# Reshaping a minibinder against FlgN

The surface covered by this binder was a long strip across the helices of FlgN, a protein from Desulfallaceae, where hydrophobic side chains lay among polar and charged ones. The binder, a 90-residue minibinder, rested on it mainly through its third helix. All structures and binding effects described here were predicted by computation, and none was measured.

Target sequence, possibly one domain of the protein: METNWVKLEKVLRQQHDLTGQLMEATRTQNIALRQNDIDALNRIIADIYKFSTQMQQLEQQREQIQGRLEDALGLASGATLQSIAAKAPGDLLFRLLSLRREMRHRLEELQQLVKLNSLLTRNALRLNGALLNVFRKPGGATYGNNGRVQDTGHPASTFNKSV

Starting binder: MSEKDYVKKTIEELRKILASLQAGKIILPDTAERAGIFLDNFKPKSEKEKKEVLELILKIIIAILKQSEEANKEIKKRLFENMAKKWLGG

Each trial added mutations to the working design, meaning the best binder so far, and was judged against it. Mutations were carried forward only where stated.

## The middle of the long helix

In trial 1, Lys51Glu/Ser68Asn was expected to make little difference. Binder Asn68 kept the serine's hydrogen bonds to target Gln29 and Thr121, suggesting that an amide could stand in for the hydroxyl. Glu51 gave up the lysine's contact with target Phe135.

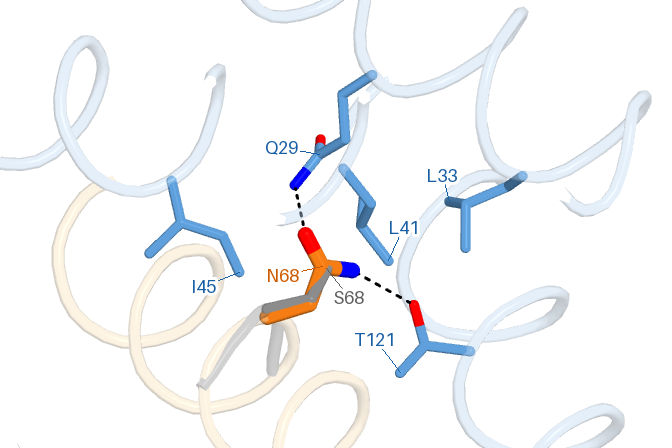
Ser68Asn near target Gln29 and Thr121, with the old side chain gray, the new one orange and target residues blue. Only one of the repeated predictions is pictured each time, with dashes for its possible hydrogen bonds; the description keeps to bonds found in a majority of the models.

Trial 2, Leu58Phe/Leu65Lys/Phe80Thr, was expected to hurt badly. Binder Leu65 had rested against target Thr121, Ala124 and Leu125; lysine left Thr121 and hydrogen-bonded to target Asn36. Thr80 lost the ring's packing against target Leu110, Gln111 and Val114, while Phe58 shifted toward target Phe135. A charge in the largely nonpolar site around position 65 may have been costly, though its effect was not isolated.

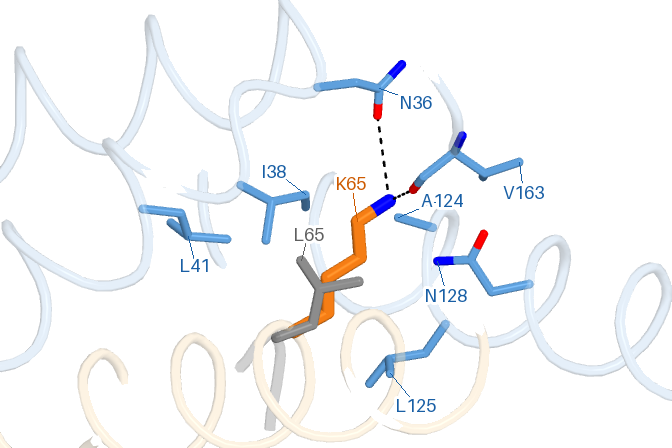
Leu65Lys among target Asn36, Ala124 and Leu125.

Glu47His/Glu55Tyr/Ile64His/Met83Asn, in trial 3, was expected to hurt. Tyr55 could not keep the glutamate's salt bridge to target Arg136, and the more polar His64 lost contact with target Leu41. Asn83 exchanged broad packing for a hydrogen bond to target Glu63, while His47 only grazed the target. Several of these losses could have contributed.

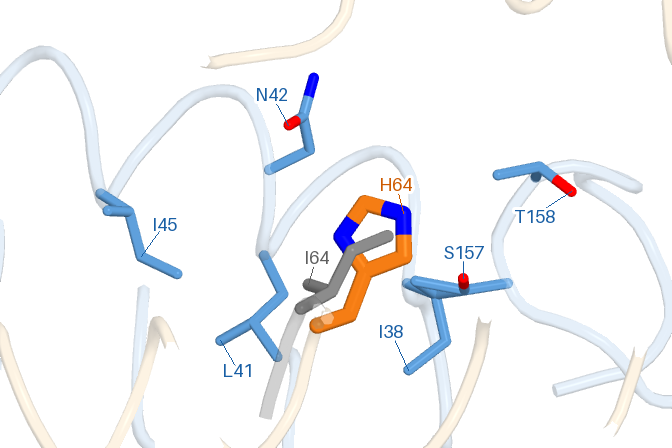
Ile64His beside target Ile38, Leu41 and Asn42.

Trial 4 introduced Leu58Val/Lys66Tyr/Asn72Lys/Leu88Lys, a set expected to hurt. Lys72 lost the asparagine's hydrogen bond to target Gln29 and bonded to target Thr121, which binder Ser68 released. Lys88 lost the leucine's packing against target Leu81, Met103 and Arg104, perhaps because a positive charge suited neither the hydrophobic residues nor the arginine. Val58 and Tyr66 kept their predecessors' contacts.

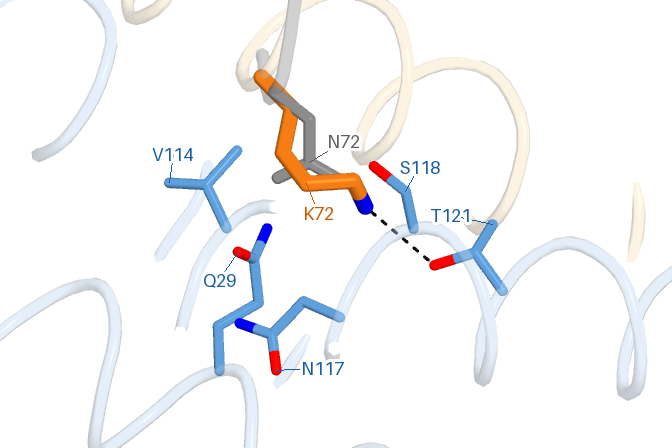
Asn72Lys with target Gln29, Ser118 and Thr121.

## The C-terminal end of the long helix

In trial 5, Met83Lys/Gly89His was expected to leave binding about the same. Binder Met83 had lain against target Met55, Glu59, Met103 and Leu107, whereas lysine only brushed target Glu59 and Glu63. His89 gained a hydrogen bond to target Arg104. Either that compensated, or the methionine mattered less than its contacts suggested.

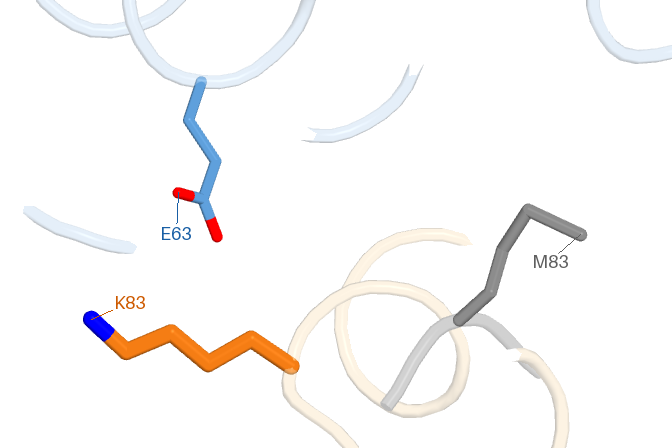
Met83Lys near target Glu63, with the old binder laid onto the new pose.

Trial 6, Glu69Tyr/Phe80Lys/Trp87Tyr, was expected neither to help nor to hurt. Tyr69 lost the salt bridge to target Arg122, and Lys80 made no lasting contact, so losing the ring at 80 probably did not explain trial 2 by itself. Tyr87 kept the tryptophan's hydrogen bond to target Gln66 and its backbone pairing with target Leu81, and added a hydrogen bond to target Arg62.

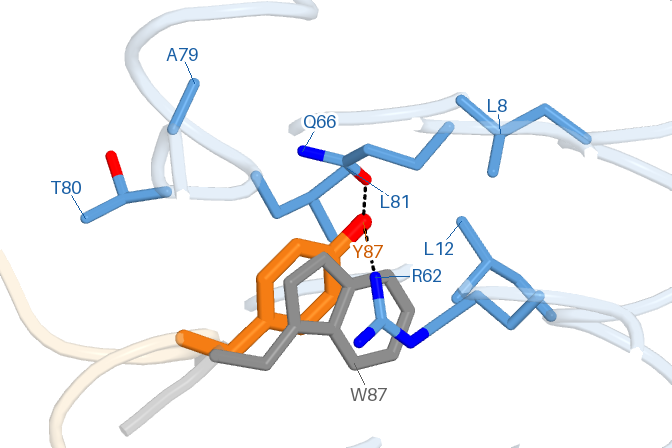
Trp87Tyr among target Arg62, Gln66 and Leu81.

For Asn72Asp/Met83Phe/Leu88Tyr, in trial 7, no clear change was expected. Asp72 preserved the hydrogen bond to target Gln29. Tyr88 stayed against target Leu81 and Met103 and also hydrogen-bonded to target Gln15, which a leucine side chain cannot do. Phe83 lost contact with target Met103 and Leu107, so gains and losses may have cancelled.

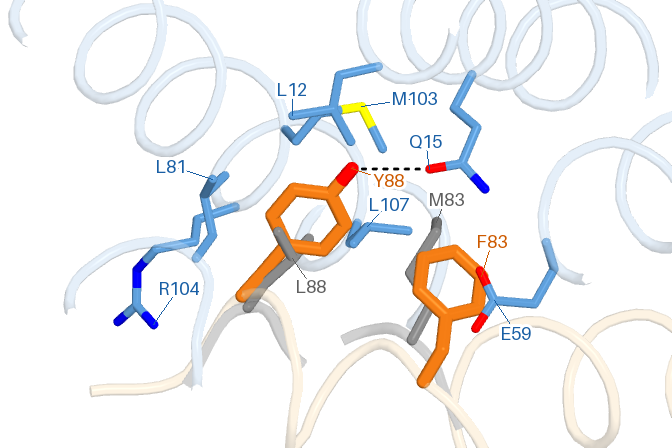
Leu88Tyr and Met83Phe with target Gln15, Glu59, Met103 and Leu107.

Trial 8, Glu47Lys/Lys51Arg/Trp87Gln, was expected to be roughly neutral. Lys47 stayed clear of the target, and Arg51 only skimmed target Phe135. Gln87 shed much of the tryptophan's packing but hydrogen-bonded to target Arg62 and Gln66 and kept the backbone pairing with target Leu81. These polar links apparently sufficed without a ring.

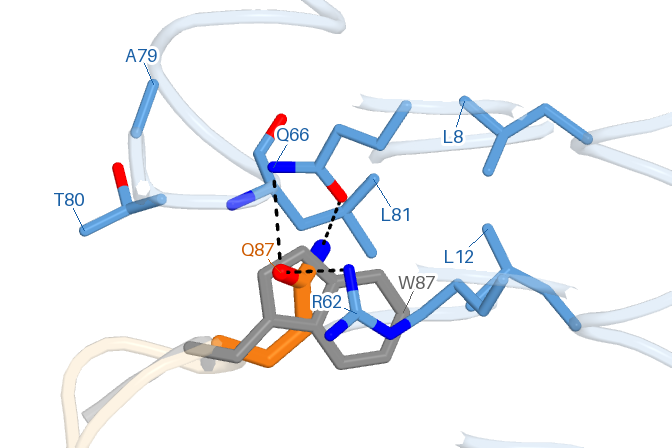
Trp87Gln beside target Leu12, Arg62, Gln66 and Leu81.

## The central pocket and its flanks

Ile27Gln/Ser68Leu, in trial 9, was expected to have little effect. Leu68 gave up the hydrogen bonds to target Gln29 and Thr121 but packed against both and reached target Leu33, plausibly an even exchange. Gln27 retained the hydrogen bond to target Asn42, which came from the binder's backbone.

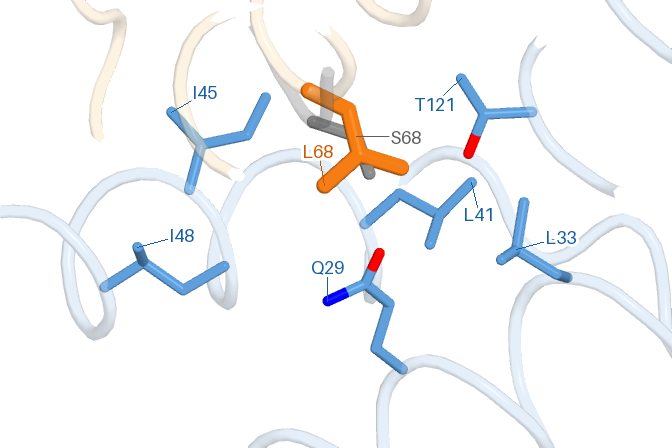
Ser68Leu among target Gln29, Leu33, Leu41 and Thr121.

In trial 10, Glu3Met/Leu65Trp/Leu79Gly/Leu88Gln was expected to hurt severely. The complex could not be modelled reliably, leaving the new contacts unknown. All three replaced leucines had lain in the interface, with Leu79 against target Leu22, Met55 and Leu107. Glycine would remove that packing and could loosen the helix, and tryptophan might crowd position 65, but both explanations remained conjecture.

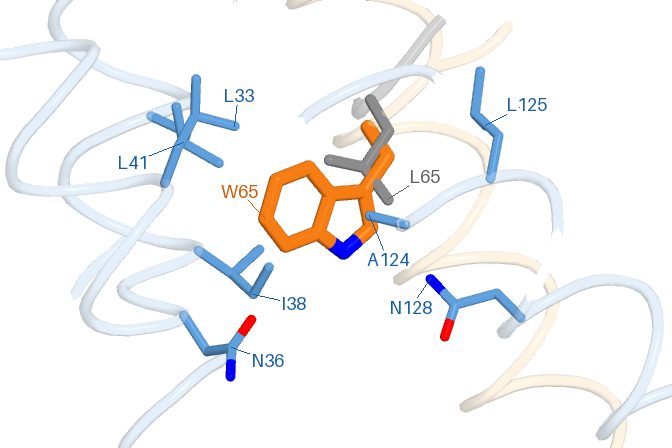
Leu65Trp with target Ile38, Leu41, Ala124 and Leu125.

Trial 11 combined Ala32Leu/Lys85Tyr/Leu88Tyr, which was expected to help and became the working design. Where alanine had scarcely reached the target, Leu32 met target Asp39, Asn42 and Phe159. Tyr85 gave a previously unengaged position a hydrogen bond to target Gln111. Tyr88 again bonded to target Gln15 and nestled against target Leu12, Leu81, Met103 and Leu107. The larger side chains seemed to extend the interface, though none could be credited alone, and Tyr88 had also appeared in a neutral trial.

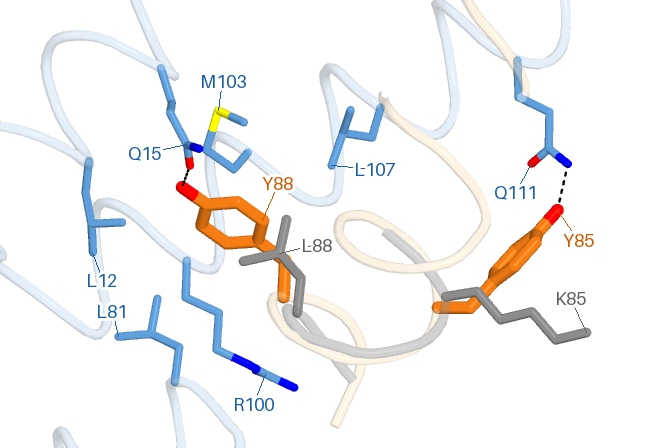
Leu88Tyr and Lys85Tyr with target Gln15, Leu81, Leu107 and Gln111.

Asp40Asn/Lys59Glu, in trial 12, was expected to match the new working design. Binder Lys59 had sat near the like charge of target Arg136, and glutamate turned that pairing into a salt bridge. Such bridges often gain little when water competes for the charges, which may have applied here. Asn40, like the aspartate, had no stable contact.

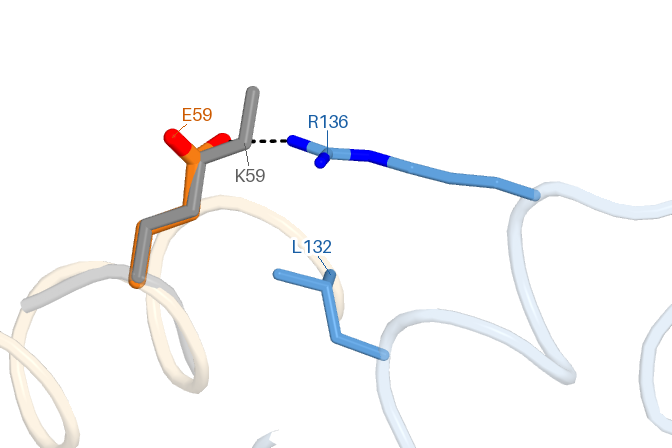
Lys59Glu beside target Leu132 and Arg136.

Trial 13, Asp40Asn/Ser68Ala, was expected to change little. Asn40 remained unengaged, while Ala68 lost the serine's hydrogen bonds and stayed against target Leu41 and Ile45. Together with the leucine variant, this suggested that hydrogen bonding at binder position 68 was dispensable.

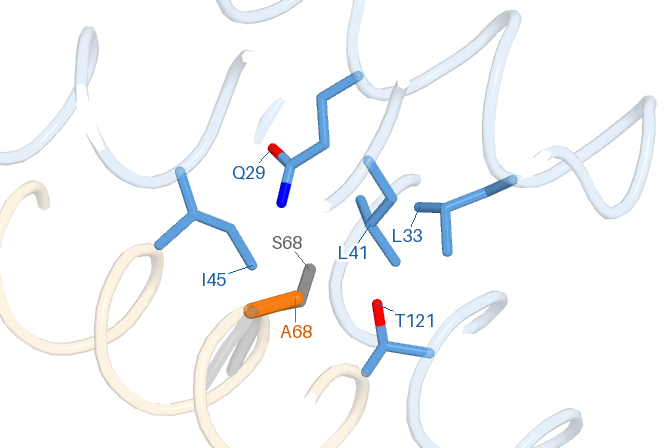
Ser68Ala among target Gln29, Leu41, Ile45 and Thr121.

## Around the target's C-terminal region

In trial 14, Leu39Ala/Asp40Asn was expected to help, and both mutations entered the working design. Ala39 lost the leucine's packing against target Phe159, and Asn40 made only glancing contact with target Lys161, so the contacts did not explain the gain. The two neutral trials containing Asp40Asn pointed toward Leu39Ala or the combination, but the alanine was never tried alone.

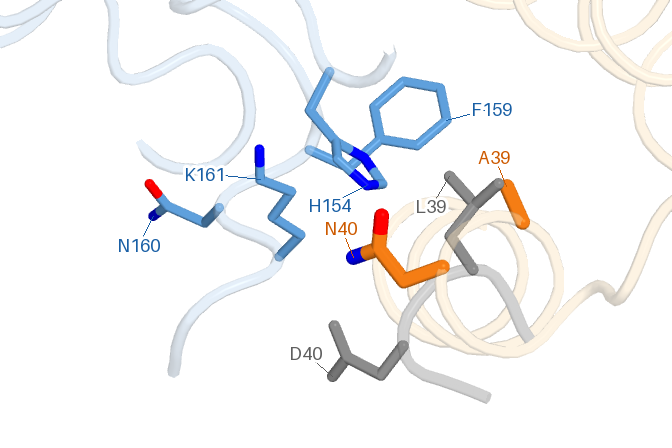
Asp40Asn and Leu39Ala near target Phe159 and Lys161.

Trial 15, Leu14Ile/Ala23Lys/Leu58Gln/Gly90Gln, was expected to help and was carried forward. Gln58 preserved the leucine's packing against target Asn128, Leu131, Leu132 and Phe135 while adding hydrogen bonds to the side chain and backbone of Asn128. Ile14 and Lys23 had no lasting target contact, and Gln90 touched only lightly. The amide at 58 offered a plausible explanation, although the four mutations were not separated.

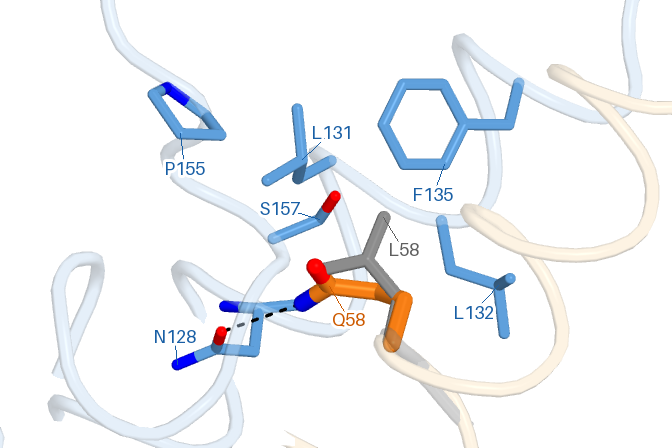
Leu58Gln with target Asn128, Leu131, Leu132 and Phe135.

## The whole interface

The best design carried Leu14Ile/Ala23Lys/Ala32Leu/Leu39Ala/Asp40Asn/Leu58Gln/Lys85Tyr/Leu88Tyr/Gly90Gln. Together, these mutations were expected to help greatly relative to the start, and the interface was modelled with confidence.

Final binder: MSEKDYVKKTIEEIRKILASLQKGKIILPDTLERAGIFANNFKPKSEKEKKEVLELIQKIIIAILKQSEEANKEIKKRLFENMAYKWYGQ

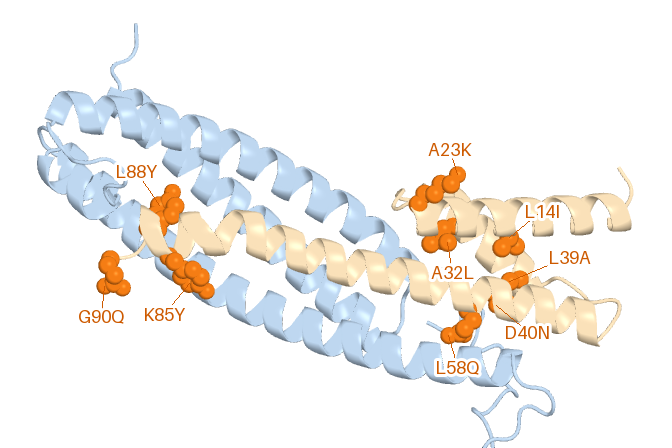
The final complex, with the target pale blue, the binder pale orange and side chains that differ from the start as orange spheres.

The predictions favored a long helix whose hydrophobic face, including binder Ile61, Ile62, Ile64, Leu65, Ile75 and Leu79, followed the target's nonpolar strip. Toward its ends, the favored sets included side chains that both packed and hydrogen-bonded: Gln58 at target Asn128, and Tyr88 in the hydrophobic site beside target Gln15. They also included Tyr85 facing target Gln111 and, on the binder's second helix, leucine at 32 and alanine at 39 paired with asparagine at 40.

Other binder positions appeared permissive. Position 68 accepted alanine, asparagine or leucine, position 87 accepted tyrosine or glutamine with its hydrogen bonds preserved, and the packing at 80 or 83 could be lost in some combinations. An added salt bridge at 59 brought no evident predicted gain.

The predictions disfavored sets that put charge or great bulk at binder position 65, glycine at 79, histidine at 64 alongside loss of the Glu55 salt bridge, lysine at 72, or lysine or glutamine at 88. Each of these warnings came from combined mutations, but overall the predictions favored keeping the hydrophobic face intact and adding hydrogen bonds where packing could be retained.